Antibody substitutions against a Dickeya acyl carrier protein

The target was an acyl carrier protein from Dickeya, possibly one domain of a longer chain. Its site was largely helical, with exposed hydrophobic side chains bordered by lysines and small polar residues.

Target sequence: MMSINHVETQILHHWRDIMKNAELNAMDSFLTQGGNSLHLIKLAALLSKTLDQHVSPGEIFAAGSVRHLAQHLMEKAQ

Starting antibody Fv: VH: QVQLVQSGAEVKKPGASVKVSCKASGYTFDDYLMNWVRQATGQGLEWMGGMVVIADYAGYAQKFQGRVTMTTNTAISTAYMELSSLRSEDTAVYYCVREDIDDDDSGDDSSSAPWGQGTLVTVSS VL: QSVLTQPPSASGTPGQRVTISCSGSSSVSYILEVSWYQQLPGTAPKLLIYSDNKRASGVPDRFSGSKSGTSASLAIGGLQSEDEADYYCAAILFTDSIYLVFGGGTRLTVL

In silico complex, binder last:
Amino acid sequence: MMSINHVETQILHHWRDIMKNAELNAMDSFLTQGGNSLHLIKLAALLSKTLDQHVSPGEIFAAGSVRHLAQHLMEKAQ
Amino acid sequence: QVQLVQSGAEVKKPGASVKVSCKASGYTFDDYLMNWVRQATGQGLEWMGGMVVIADYAGYAQKFQGRVTMTTNTAISTAYMELSSLRSEDTAVYYCVREDIDDDDSGDDSSSAPWGQGTLVTVSS
Amino acid sequence: QSVLTQPPSASGTPGQRVTISCSGSSSVSYILEVSWYQQLPGTAPKLLIYSDNKRASGVPDRFSGSKSGTSASLAIGGLQSEDEADYYCAAILFTDSIYLVFGGGTRLTVL
């Protein structure tokens, strides 16, 4: 059973790596921090593999931030 | 100099499969998405699917779901698209196309999105 | 029933400015990352514009792109005879997977 903190940490790790920016925080907006659709596509693919559940780019876009995405993914898994 | 070189033209019968290769050079293969796009004679461009190479993860257009498989061999920087259960309406030129993810920070020619030269696949009885 | 609609043709004379539209259908609630491609007869398409308004390497500054809402536009200023080609918009529309859609294409004639 994964905790929300573990899920959030995994998402943030991948996001920081994709953006090449270790200063990003879980509440930063994906799009206002220079993220584009290709970054979201890459993030979705990496999360789908590492979290062993389907994650779409649309879900990431709708969630808007690492924290909101983590909350969404935990709720979806229930 | 970024290049995408595709395998040669193929002639197939209905019901067969085809596997088109796309060898990449001039960039770090794992850093980019690879799309497959086709174009029937006198028609527009049609996206078939895309491969997120670093994640070994492909997404397919719903029209092709179940008939298409996209794979890579990263050791030789080569992408593959296999289309099964061919029909005459699958006659088209098939292209591989690299997508850009981030052109400002890459330092490479990432702002160009090269297309392969195209592979004609003809499906006829 | 194209998700992205372009006029099937456009024309202009040398030196003029021509615009080509690309509009999301009524079923499209948003469009991300618009690109434009030029296809000369008998050749593979070539990227002109990516990320809505950025020119690809080697593309003259007389080519420009813009996006507003679910619509996008390619502008070609100082029209030249070699600009006669087919032009396609493409956009990312998120669903449950990776999703890229092309417009139907616009054939530009230089008179």

Numbering ran sequentially along each chain. Antibody residues are marked VH or VL, and unmarked residues belong to the target. Nothing was measured in the lab: the structures were predicted, and each effect was called from a model's score for the interface.

At the start, VH CDR2 lay along K42, A45, L46, S48 and K49, VH CDR3 reached L38, and VL CDR1 and CDR3 covered the surface from S37 to F61. Each mutant was built on, and compared with, the best design up to that point, called the working design.

The first mutant combined VH A55→V in CDR2 with VL S97→D in CDR3. The alanine had touched A45 and L46, while the serine had no steady partner. Predicted affinity rose, and this became the working design. The valine added contact with K49 and a backbone hydrogen bond to it, and the aspartate hydrogen-bonded to H54. A fuller hydrophobic fit, the new polar pairing or both could have helped.

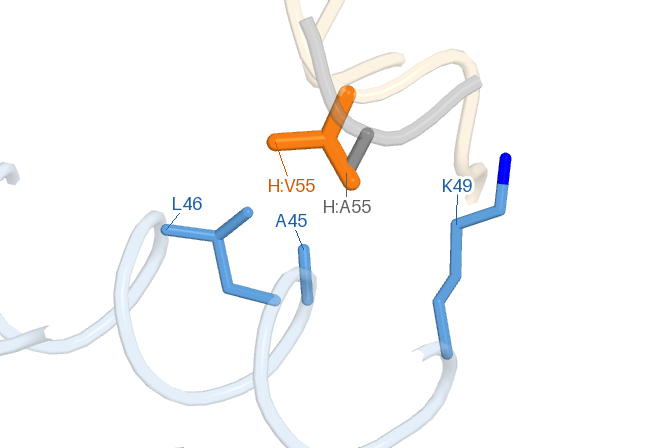
VH A55→V beside A45, L46 and K49, with the old side chain gray, the new one orange and target residues blue. Only one of the repeated predictions is pictured each time, with dashes for its possible hydrogen bonds; the text follows the consensus of the predictions, so the two can differ.

VH L33→F, in CDR1, came with VL D96→E. The leucine had rested against L38 and I41, and the aspartate had grazed S56 and P57. The modelled interaction got weaker. The phenylalanine found no new partners, the glutamate made no steady contact, and VH V52 lost K42. The ring may have crowded a spot already filled.

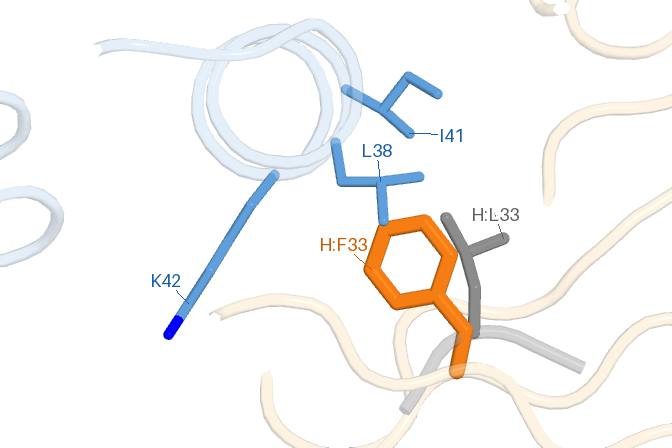
VH L33→F with L38, I41 and K42.

Two aromatics were enlarged in VH Y57→W and VL F94→W. The tyrosine had lain along A45, S48 and K49, and the phenylalanine had spanned S37, L40, I41, P57, G58 and F61. This mutant was inferior by the score. VH W57 kept only A45, and VL W94 lost I41, G58 and F61, suggesting that the larger rings seated poorly.

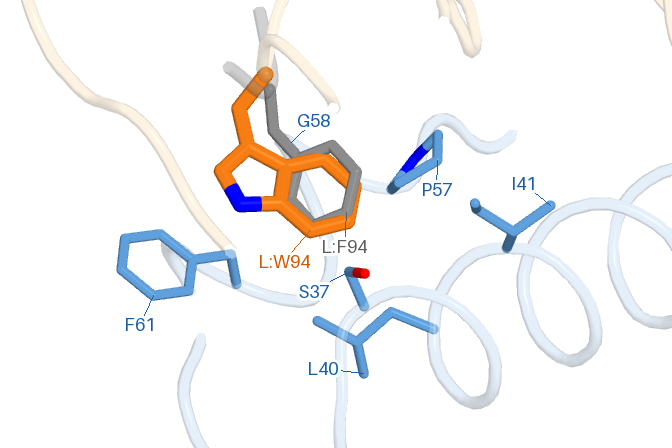
VL F94→W with S37, L40, I41, P57, G58 and F61.

VH D31→N altered a CDR1 residue at the fringe of K42, and VL F94→I replaced the same broadly engaged phenylalanine. Predicted affinity fell. Although VH N31 made a backbone hydrogen bond to K42, VL I94 reached only G58 and F61. A branched side chain probably could not cover what the flat ring had.

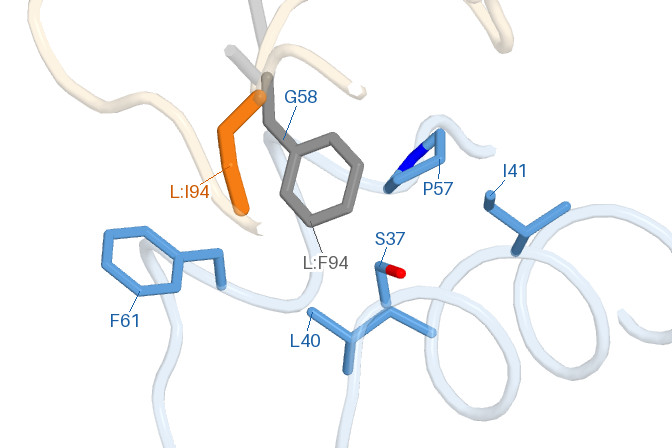
VL F94→I with S37, L40, I41, P57, G58 and F61.

In VH L33→V with VL Y99→W, the leucine against L38 and I41 was shortened, and a CDR3 tyrosine with no steady contact was enlarged. The pair was predicted to strengthen binding and was carried forward. VH V33 kept only L38, and VL F94 lost F61, but VL W99 now lay against I41 and P57. The smaller valine may have left room for the indole to cover these hydrophobic residues.

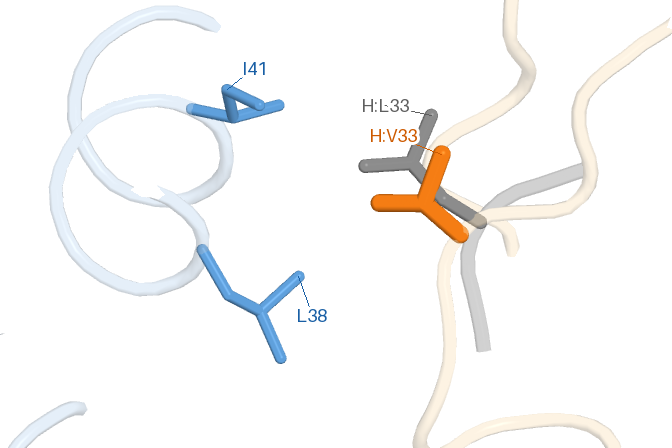
VH L33→V with L38 and I41.

A triple mutant carried VH D31→P, VH Y57→T and VL I92→A. The originals had, respectively, made a backbone hydrogen bond to K42, covered A45, S48 and K49, and touched S37. Predicted affinity was essentially unchanged, and the working design stayed. The backbone bond survived, the threonine kept only A45, and the alanine barely reached S37. New contacts from VL L32 to L31 and VL E33 to N36 may have offset the losses.

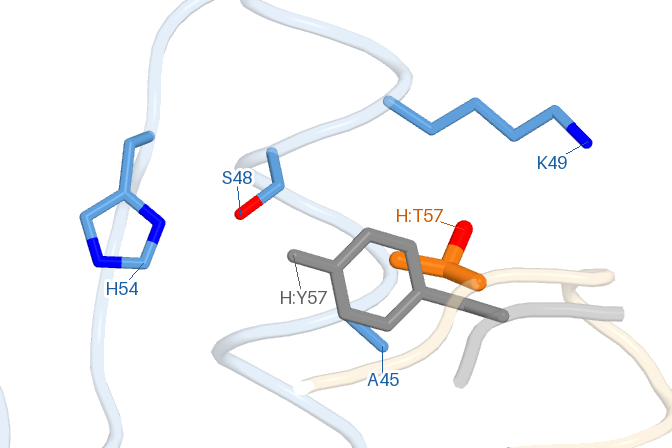
VH Y57→T with A45, S48, K49 and H54.

VH D31→Q and VL E33→Q each swapped an acid for an amide. The aspartate had its backbone bond to K42, and the CDR1 glutamate had hydrogen-bonded to both the side chain and backbone of S37. Predicted affinity decreased. VH Q31 only skimmed K42, and VL Q33 lost the bond to the S37 backbone. A carboxylate plausibly served better there, since both its oxygens accept hydrogen bonds.

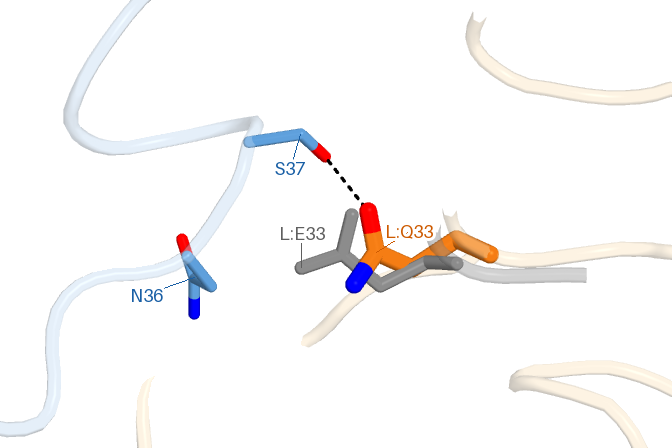
VL E33→Q with N36 and S37.

Tryptophans went in through VH V55→W and VH D103→W. The valine had engaged A45, L46 and K49, while the CDR3 aspartate had no steady contact. The result was inferior by the score. VH W103 reached H39 and K42, but VH W55 lost K49 and its backbone bond, and VH Y57 shifted from K49 toward A44 and H54. The bulk seemed to unsettle CDR2 on the helix.

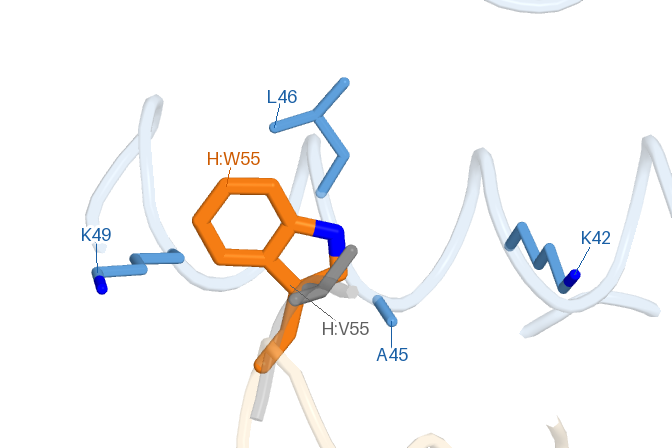
VH V55→W with K42, A45, L46 and K49.

VH E99→L changed a CDR3 residue lying against L38, and VL D97→T changed the partner of H54. These were predicted to weaken binding. The threonine made no steady contact and the leucine hardly met L38, which gained VH D100 but lost VH V33 and VH I101. Either the missing hydrogen bond or the disturbed packing could have been responsible.

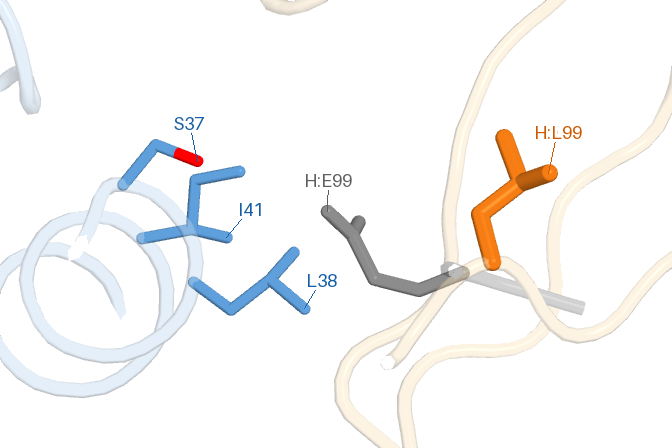
VH E99→L with S37, L38 and I41.

VL S29→K, VL I98→Q and VL L100→Q changed CDR1 and CDR3 positions that had no steady contact with the target. The modelled interaction got stronger, and all three entered the working design. The new side chains stayed off the target too, though VH D102 gained a backbone hydrogen bond to N36. The contacts did little to explain the gain, which may have come through loop shape.

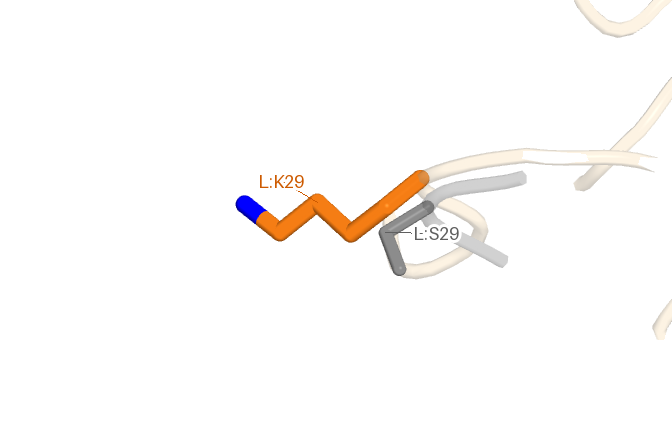
VL S29→K, with no target residue close enough to be drawn.

VH Y57→L removed the ring along A45, S48 and K49, while VL D97→E lengthened the acid bonded to H54. Predicted affinity fell sharply. The glutamate kept its bond, but the leucine held only K49, and the backbone bonds from VH V55 to K49 and VH D102 to N36 disappeared. Since threonine had been tolerated at VH 57 in another combination, loss of the ring alone was an unlikely explanation.

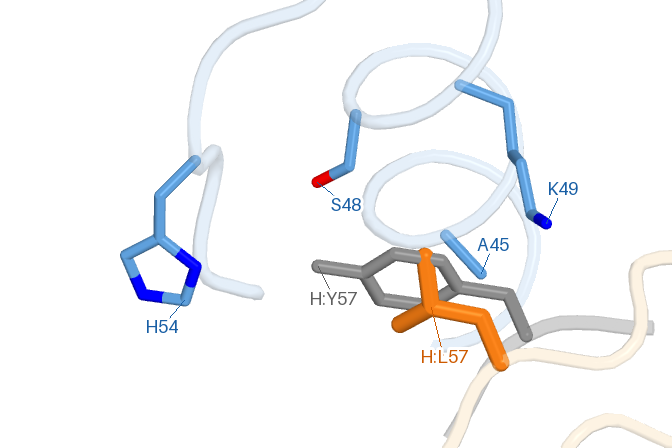
VH Y57→L with A45, S48, K49 and H54.

VL L32→S was paired with VL T95→E. The CDR1 leucine had leaned on F61, and the CDR3 threonine had no steady partner. The modelled interaction weakened. VL E95 remained off the target, while VL S32 left F61 and hydrogen-bonded to S37. VL E33 lost its bonds to S37, and VH D102 its bond to N36. Trading hydrophobic cover for a competing polar contact was a plausible cause.

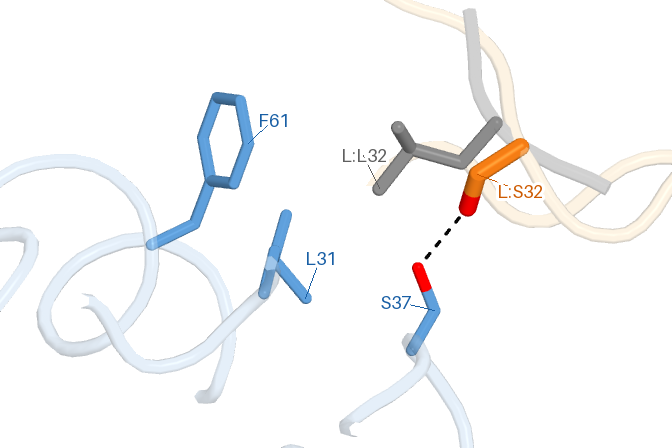
VL L32→S with L31, S37 and F61.

Neighbors changed together in VL Q98→D and VL W99→I. Only the tryptophan had steady contacts, with I41 and P57. Predicted affinity decreased greatly. The isoleucine kept I41 but not P57, and the aspartate found no partner. VL E33 also lost the S37 backbone, and VH Y57 lost K49. The indole's breadth was probably missed, although the added charge could have contributed.

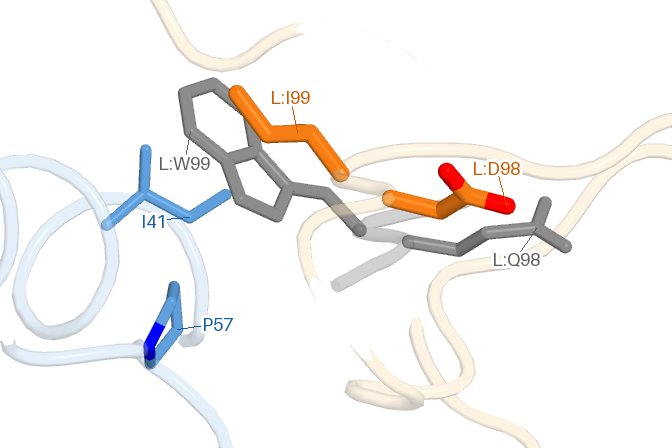
VL W99→I and VL Q98→D with I41 and P57.

VH D108→G, at a CDR3 position without steady contact, accompanied VL L32→S, again replacing the leucine on F61. This mutant was far inferior by the score. The glycine stayed off the target, and the serine once more bonded to S37 as VL E33 let go of it. Added flexibility in VH CDR3 may have compounded that exchange.

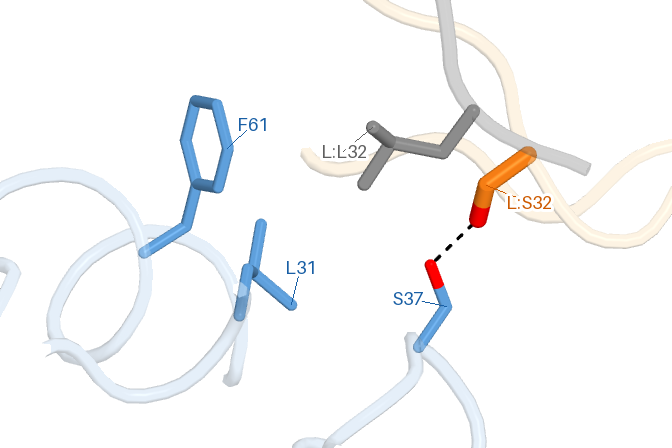
VL L32→S with L31, S37 and F61.

VH V52→I enlarged a CDR2 residue on A45, and VH D102→Y replaced the residue whose backbone bonded to N36. The combination was predicted to weaken binding substantially. The isoleucine added I41, but the tyrosine lost the bond and only brushed L38, and VH Y57 slipped off K49. Extra bulk at either position may have displaced the loops.

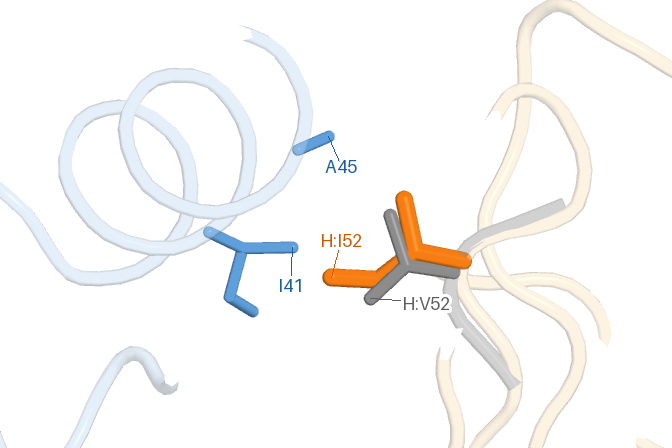
VH V52→I with I41 and A45, the old binder laid onto the new pose.

VH D103→F and VL L32→Y introduced rings in place of an aspartate, by now salt-bridged to K42, and the leucine on F61. Predicted affinity fell. The phenylalanine met L38 and K42 and made a backbone bond to H39, while the tyrosine touched S37 instead of F61. These contacts apparently did not repay the lost charge pair and leucine packing.

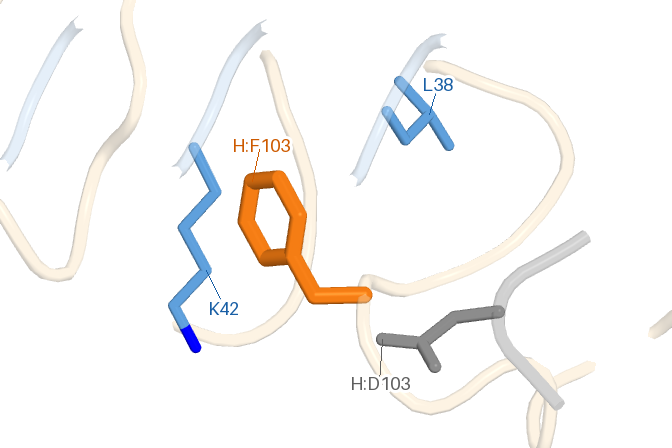
VH D103→F with L38 and K42, the old binder laid onto the new pose.

The same partners of K42 and F61 were changed by VH D103→E and VL L32→S. The modelled interaction got much weaker. The longer acid hydrogen-bonded to H39 instead of pairing with K42, and the serine again left F61 for S37. VL E33 kept its bonds this time, pointing to the loss of the leucine itself as a likely shared cost among the serine mutants.

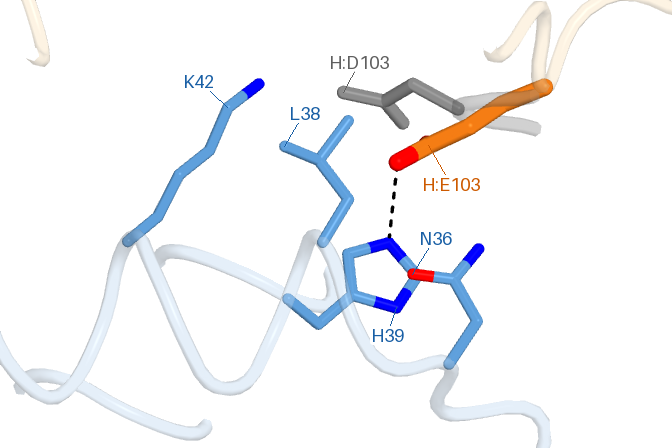
VH D103→E with N36, L38, H39 and K42.

VH F29→S, in CDR1, was combined with VL T95→E; neither original residue had steady contact with the target. Predicted affinity increased, and both were kept. The replacements also stayed off the target, but VH D31 formed a salt bridge with K42, VH I101 reached K42, and VL L32 added S37, while VH D102 lost its bond to N36. The serine may have let CDR1 settle differently. This result also made VL T95→E the less likely culprit in its earlier pairing.

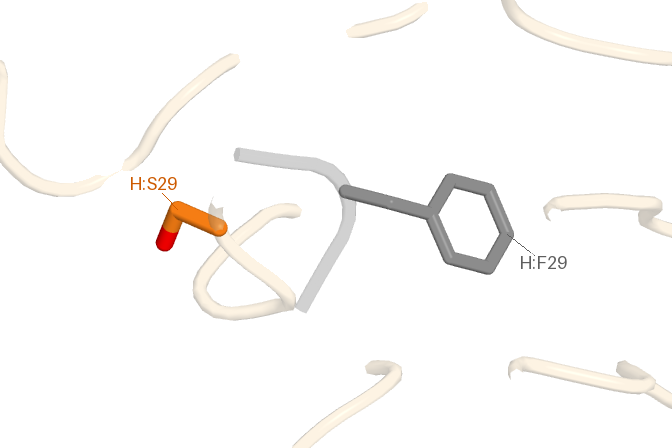
VH F29→S, the old binder laid onto the new pose, with no target residue close enough to be drawn.

That mutant was the best design overall, far superior to the start by the score and with a confidently predicted interface. It carried VH F29→S, L33→V and A55→V, and VL S29→K, T95→E, S97→D, I98→Q, Y99→W and L100→Q.

Final design: VH: QVQLVQSGAEVKKPGASVKVSCKASGYTSDDYVMNWVRQATGQGLEWMGGMVVIVDYAGYAQKFQGRVTMTTNTAISTAYMELSSLRSEDTAVYYCVREDIDDDDSGDDSSSAPWGQGTLVTVSS VL: QSVLTQPPSASGTPGQRVTISCSGSSSVKYILEVSWYQQLPGTAPKLLIYSDNKRASGVPDRFSGSKSGTSASLAIGGLQSEDEADYYCAAILFEDDQWQVFGGGTRLTVL

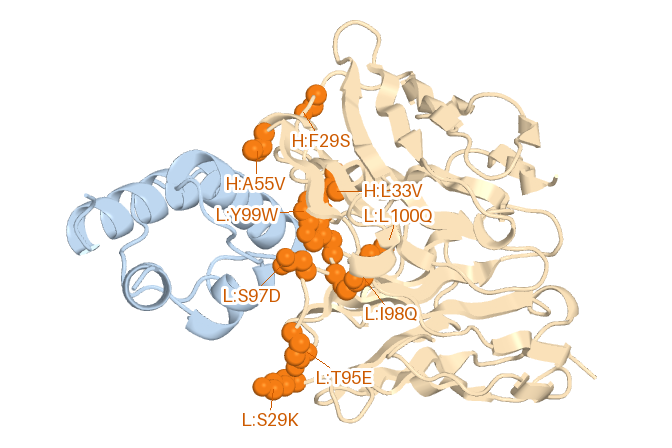
The whole final complex, with the target pale blue, the binder pale orange and side chains differing from the start as orange spheres.

Substitutions were always tested in groups, so preferences at single positions remained inferences. The predictions favored hydrophobic cover of the right shape: tryptophan at VL 99 over I41 and P57, phenylalanine at VL 94 near G58 and F61, and leucine at VL 32 against F61. On the VH side they favored compact valines at 33, 52 and 55, the last two against A45, with VH E99 and VH I101 beside L38. VH Y57 lay along A45 and S48, though threonine was tolerated in one combination.

Around this core, the predictions favored acids at VL 33 for S37 and VL 97 for H54, an aspartate within reach of K42, and backbone hydrogen bonds from VH CDR2 to K49. Polar replacements away from the contact surface also appeared in improved designs. They disfavored mutants with larger rings at VH 33, 55 or 57, added bulk at VH 52, 102 or 103, or replacements for VL L32, VL F94 or VL W99, even when new contacts formed elsewhere.